The binder covers a surface of the DUF6894 domain-containing protein from an unclassified Sphingomonas where strands, loops and one face of a helix meet. Acidic side chains lie there among aliphatic and aromatic ones.

The target sequence is: MTIYFFNIIEGDEYISDLEGIDCSDLAAVQKAAIAGASGLIAEAMKKGEQDYRGRFEVADERGATVLSLAFACPITIKIIPPLAKES

The starting binder, an antibody Fv, is: VH: EVQLVESGGGLVKPGGSLRLSCAASGFRLFIYAMNWVRQAPGKGLEWVGRIRNFMNGAPTDYAAPVKGRFTISRDDSKNTLYLQMNSLKSEDTAVYYCTTDPSRISDDPLEGYWGQGTLVTVSS VL: QSVLTQPPSVSGAPGQRVTISCTGSSSNIGGGNYVYWYQQLPGTAPKLIIYGNNNRPSGVPDRFSASKSGPSASLAITGLQAEDEADYYCQSFDDSLNYGMVFGTGTKVTVL

This is the structural model for those sequences.
């Protein structure tokens, strides 16, 4: 188990993960990054955002990037009126 | 610009319940492990519990005196931390602070950051 | 619950050096877990003044310093000033609490 820091880039903002996650290997790191991206997208949807994009820059304890994972999700929710009936 | 603001404190009878909130502004809460720490009047600091960040699945850990009675939760979309306190006792009377974990080796000003606290009084 | 032991009070005249001890156990400081120090001015929330055993956050005067040896840690304040009169707490993480926080008993610093 080694600790990895799942730092996030959102537009011009860099958000540091100060807690980190113990992962057994890089496959576990990738799985955690994918799960994290899904969670962030879900939170963006709850806030009513119409587009959410970002990138994980996962670092080891030395600060070296071991995984870079980009994600983007356009979000469109529309109310579609009922069709008028024709006789 | 950075703030942590606790609210929801007040007077409650033994056996009662109370819900505290900690609203963060000027930074995004979702990546931080968050703690509740309390301080009884004239006494020292006592850890209540912690909720880890969303990447870890937000697991919680509690100090023994509150385990089973208090529940920490977070709503990262509202940038807010919560403490649900049930079966309150006079021993729970304290100022309650929310705080971020301090850094192991980093000079990040948002590490080891504390709100100003909210007073909870449990009295008959 | 585990607690770190501090003297209840220390005092010194302006300009003097005071030290505050902090003693833990093998489940916290003695087990290699980092030590942090907080200053609490009357009526205010604690403020972090030492992180990672001996580091000062930006804005904390260099007259504050700290060290760690075995299960014990020490905070030193040199050039003591009236504004240093406060309560001081050490803090570490405790293995038995799944790395939950453990605080010292607190030390009141009085400037004579």

HC and LC mark the binder's heavy and light chains, each numbered sequentially. Every structure and effect on binding described here comes from computation, not experiment. Each round mutates the parent sequence, the best design up to that point.

## Round 1: HC F30V and N56D

When HC F30V and N56D enter the binder, predicted affinity falls. One shrinks a hydrophobic side chain in CDR-H1, and the other adds negative charge to CDR-H2. Neither the starting design nor the variant is placed reliably on the target, so contacts cannot explain the result.

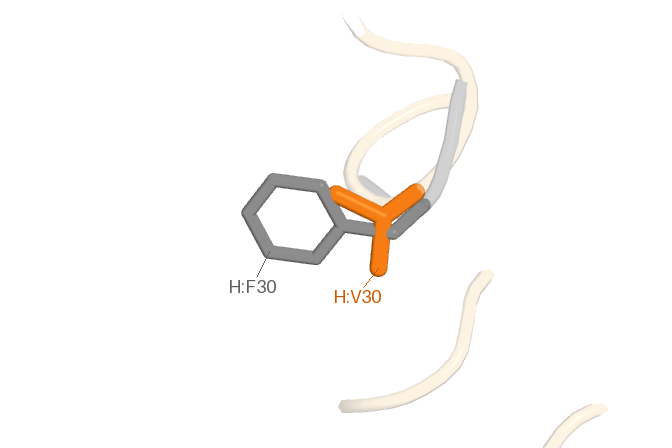
HC F30V, old side chain gray and new orange, with no target residue (blue in other close-ups) near enough to draw. Here and below, any dashes link polar atoms that lie close in one sampled model; the text counts only contacts that most of the models share.

## Round 2: HC F30Y and F54Y

In simulations, the HC F30Y and F54Y variant is predicted to bind less favorably than the parent sequence. Each ring gains a hydroxyl, which can be costly to bury, but the binding geometry remains too uncertain to test that explanation.

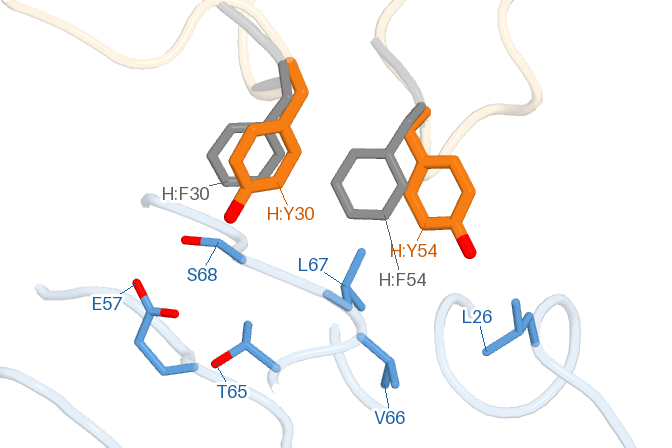
HC F30Y and F54Y, with the old binder overlaid on the new pose, near target Leu26, Glu57, Val66 and Leu67.

## Round 3: HC F54R and R104S

For HC F54R with R104S, predicted binding is lower. CDR-H2 trades a ring for a positive charge while CDR-H3 loses an arginine, again without a dependable model of the contacts.

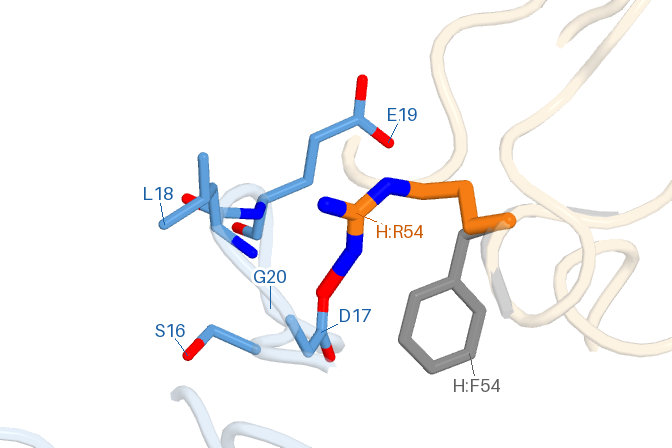
HC F54R, with the old binder overlaid on the new pose, beside target Ser16 through Gly20.

## Round 4: HC I31Y

Putting HC I31Y into the binder lowers predicted affinity. A larger, aromatic side chain replaces a branched one in CDR-H1, and the complex remains ill defined. The starting design is still the parent sequence.

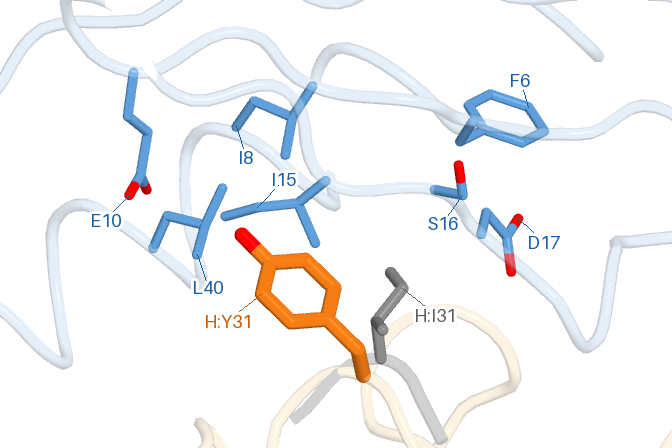
HC I31Y with target Ile8, Glu10, Ile15 and Leu40.

## Round 5: HC I31Y and A58G

The HC I31Y and A58G variant is modelled to bind more favorably than the parent sequence, and both mutations are carried forward. The complex is now well defined. HC Tyr31 rests against target Ile8, Ile15 and Leu40 and hydrogen-bonds to Glu10, a natural arrangement for tyrosine on a hydrophobic patch with an acidic edge.

HC Gly58 makes no lasting target contact, yet it is the only difference from round 4. Glycine may let CDR-H2 adopt a shape that seats the binder, though its effect without HC Tyr31 is untested.

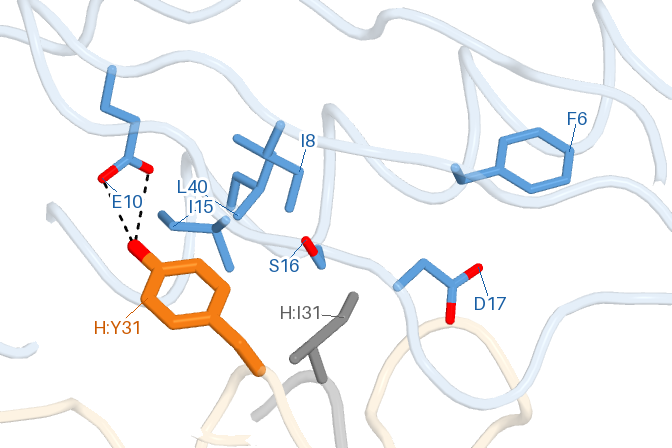
HC I31Y among target Phe6, Ile8, Glu10, Ile15 and Leu40.

## Round 6: HC Y32L and R52Y

For HC Y32L with R52Y, computed binding is far lower. In the parent sequence, HC Tyr32 lies against target Ile15 and Leu18, and HC Arg52 forms a salt bridge with target Glu19. The variant has no reliable placement. Losing the ring, the charge pair or both could be responsible.

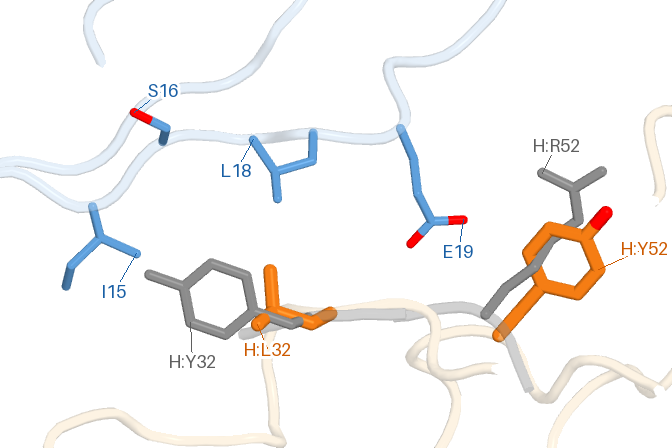
HC Y32L and R52Y, overlaid on the earlier pose, with target Ile15, Ser16, Leu18 and Glu19.

## Round 7: HC Y32G

With HC Y32G in the binder, predicted affinity falls. Glycine leaves no side chain to cover target Ile15 and Leu18, and the binder's orientation becomes uncertain. This single mutation suggests that the tyrosine matters, whether for packing or for loop shape.

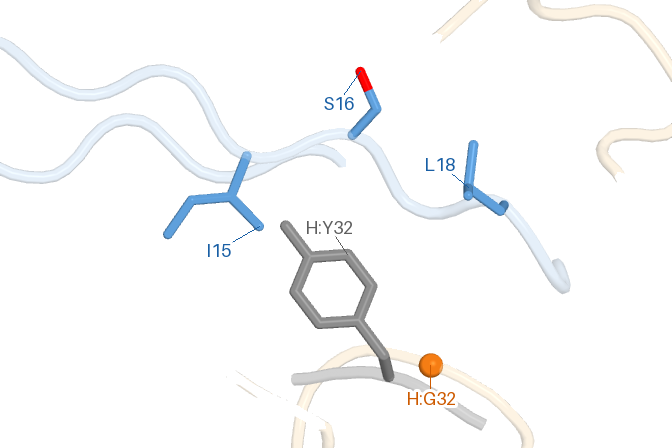
HC Y32G beside target Ile15, Ser16 and Leu18.

## Round 8: HC R104P and D107G

In simulations, the HC R104P and D107G variant is predicted to bind more favorably, and it becomes the parent sequence. HC Pro104 leans on target Phe5, as the arginine did, while HC position 107 makes no persistent contact before or after.

Elsewhere, HC Phe54 gains contact with target Gly39 and HC Ser103 with target Leu18. Less helpfully, HC Asn53 leaves target Glu19, and HC Asp101 brings a like charge near it. Proline and glycine may reshape CDR-H3 for a better overall fit, but their contributions cannot be separated.

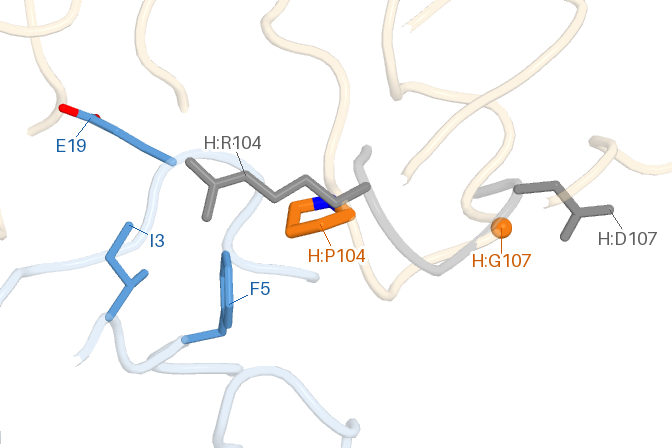
HC R104P and D107G with target Ile3, Phe5 and Glu19.

## Round 9: HC F30P and LC Y34F

For HC F30P with LC Y34F, predicted binding is much lower. In the parent sequence, HC Phe30 touches target Glu43, and LC Tyr34 hydrogen-bonds to target Glu61. Phenylalanine lacks the hydroxyl for that bond, and proline may distort CDR-H1. Either could explain why the variant finds no clear binding mode.

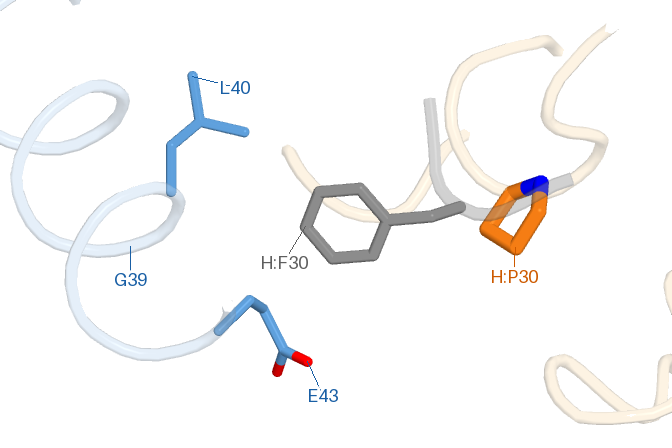
HC F30P near target Gly39, Leu40 and Glu43.

## Round 10: HC Y31I and Y32I

When HC Y31I and Y32I are introduced, predicted affinity drops sharply. The mutations remove the HC Tyr31 ring from target Ile8, Ile15 and Leu40, its hydroxyl from Glu10, and the HC Tyr32 ring from target Leu18. No trustworthy complex emerges, suggesting that hydrophobicity alone cannot replace this pair.

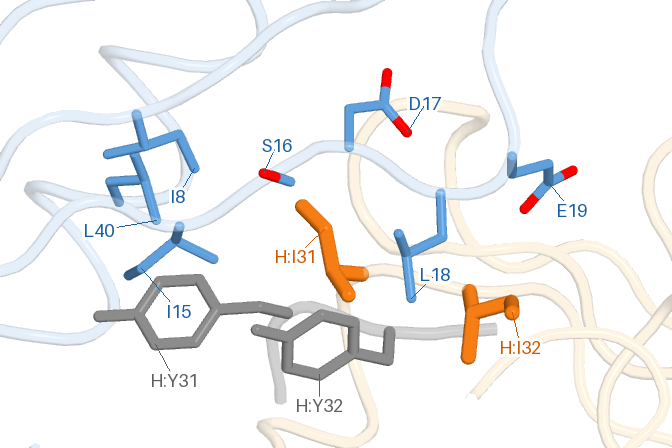
HC Y31I and Y32I with target Ile8, Ile15, Leu18 and Leu40.

## Round 11: HC Y31W and N56F

The HC Y31W and N56F variant is modelled to bind far less favorably than the parent sequence. Tryptophan is bulkier than HC Tyr31 and lacks the hydroxyl it offers target Glu10. Phenylalanine cannot reproduce the hydrogen bonds from HC Asn56 to target Glu19 and the Gly20 backbone. With the variant's placement uncertain, either cause is plausible.

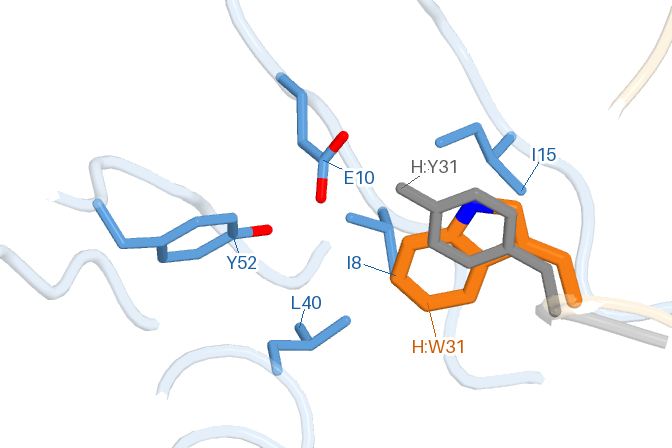
HC Y31W, overlaid on the earlier pose, with target Ile8, Glu10, Ile15, Leu40 and Tyr52.

## Round 12: HC E111S

For HC E111S, predicted binding is much higher, and the mutation is kept. HC Glu111 presses against target Leu18, whereas serine only grazes it, so added contact does not explain the gain. The likely benefit is removing a carboxylate from beside a hydrophobic residue that is flanked by target Asp17 and Glu19.

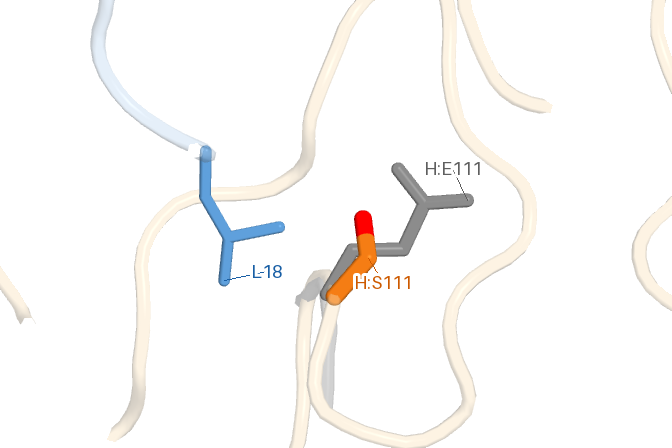
HC E111S beside target Leu18.

## Round 13: HC N56R and LC G31A

Putting HC N56R and LC G31A into the binder raises predicted affinity, and both join the parent sequence. HC Arg56 keeps the hydrogen bond to the target Gly20 backbone, forms a salt bridge with Glu19 where asparagine made a hydrogen bond, and reaches Ile21. LC position 31 has no stable target contact in either form. The contacts point to the long, positive arginine, although neither mutation is tested alone.

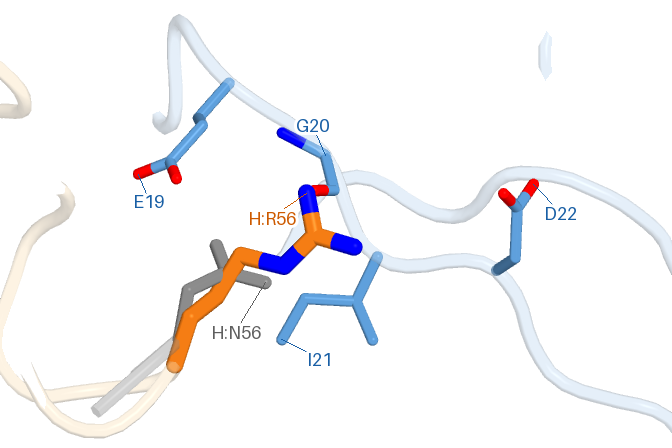
HC N56R with target Glu19, Gly20, Ile21 and Asp22.

## Round 14: HC F54I and D108N

In simulations, the HC F54I and D108N variant is predicted to bind much less favorably than the parent sequence. HC Phe54 lies on the target helix at Gly36, Gly39 and Leu40, where the glycines leave room for a ring, but isoleucine only brushes the last two. HC Asp108 hydrogen-bonds to target Ser16, whereas asparagine contacts Leu18 instead.

HC Arg28 also switches its salt bridge from target Glu43 to Glu10 and Glu13, HC Tyr32 loses target Ile15, and HC Asn53 gains a hydrogen bond to target Glu19. The new polar contacts apparently fail to offset the combined losses.

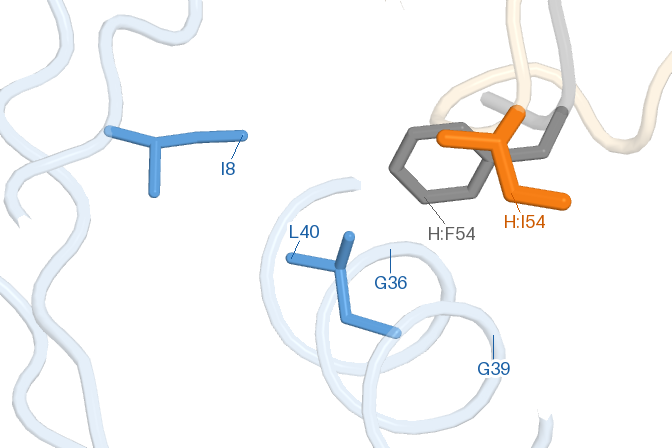
HC F54I with target Ile8, Gly36, Gly39 and Leu40.

## Round 15: HC I105M

For HC I105M, computed binding is lower. Methionine retains the isoleucine's contacts with target Phe5 and Glu61 and adds Arg62, so the contacts do not explain the decline. A more flexible side chain may cost more to immobilize.

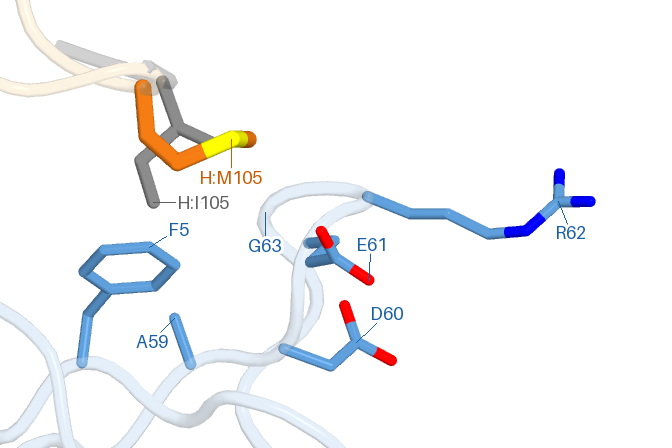
HC I105M with target Phe5 and Ala59 through Gly63.

## What the target wants

The best design comes from round 13 and is predicted to bind far better than the start. It carries HC I31Y, N56R, A58G, R104P, D107G and E111S, with LC G31A.

Its sequence is: VH: EVQLVESGGGLVKPGGSLRLSCAASGFRLFYYAMNWVRQAPGKGLEWVGRIRNFMRGGPTDYAAPVKGRFTISRDDSKNTLYLQMNSLKSEDTAVYYCTTDPSPISGDPLSGYWGQGTLVTVSS VL: QSVLTQPPSVSGAPGQRVTISCTGSSSNIGAGNYVYWYQQLPGTAPKLIIYGNNNRPSGVPDRFSASKSGPSASLAITGLQAEDEADYYCQSFDDSLNYGMVFGTGTKVTVL

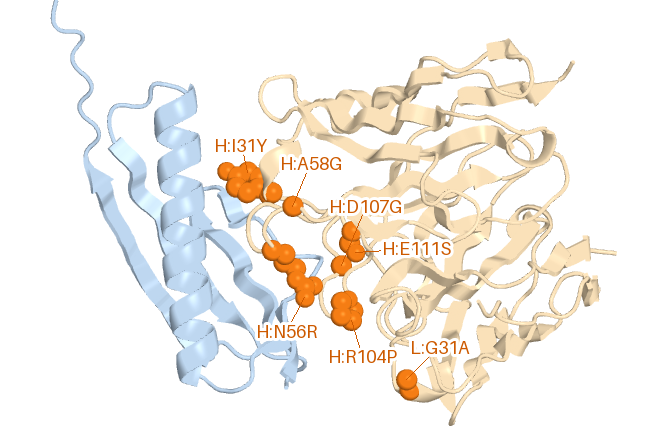
The final complex, target pale blue and binder pale orange, with side chains that differ from the start as orange spheres.

The predictions favor aromatic rings over the hydrophobic surface: HC Tyr31 on target Ile8, Ile15 and Leu40 with a hydrogen bond to Glu10, HC Tyr32 on target Ile15 and Leu18, and HC Phe54 on the helix glycines. HC Pro104 and Ile105 cover target Phe5. HC Met55, never varied, contacts target Phe6, Ile21, Gly36 and Phe56.

Around this packing, the favored design pairs HC Arg52 and Arg56 with target Glu19, HC Arg28 with target Glu43, LC Tyr34 with target Glu61, and HC Asp108 with target Ser16. It also has a small, neutral residue at HC 111 and, accompanying HC Tyr31, glycine at HC 58.

Single mutations argue against glutamate at HC 111, glycine at HC 32 and methionine at HC 105. The predictions also discourage replacing the other interface rings or removing the polar partners of target Glu19 and Glu61, though that advice rests on paired mutations.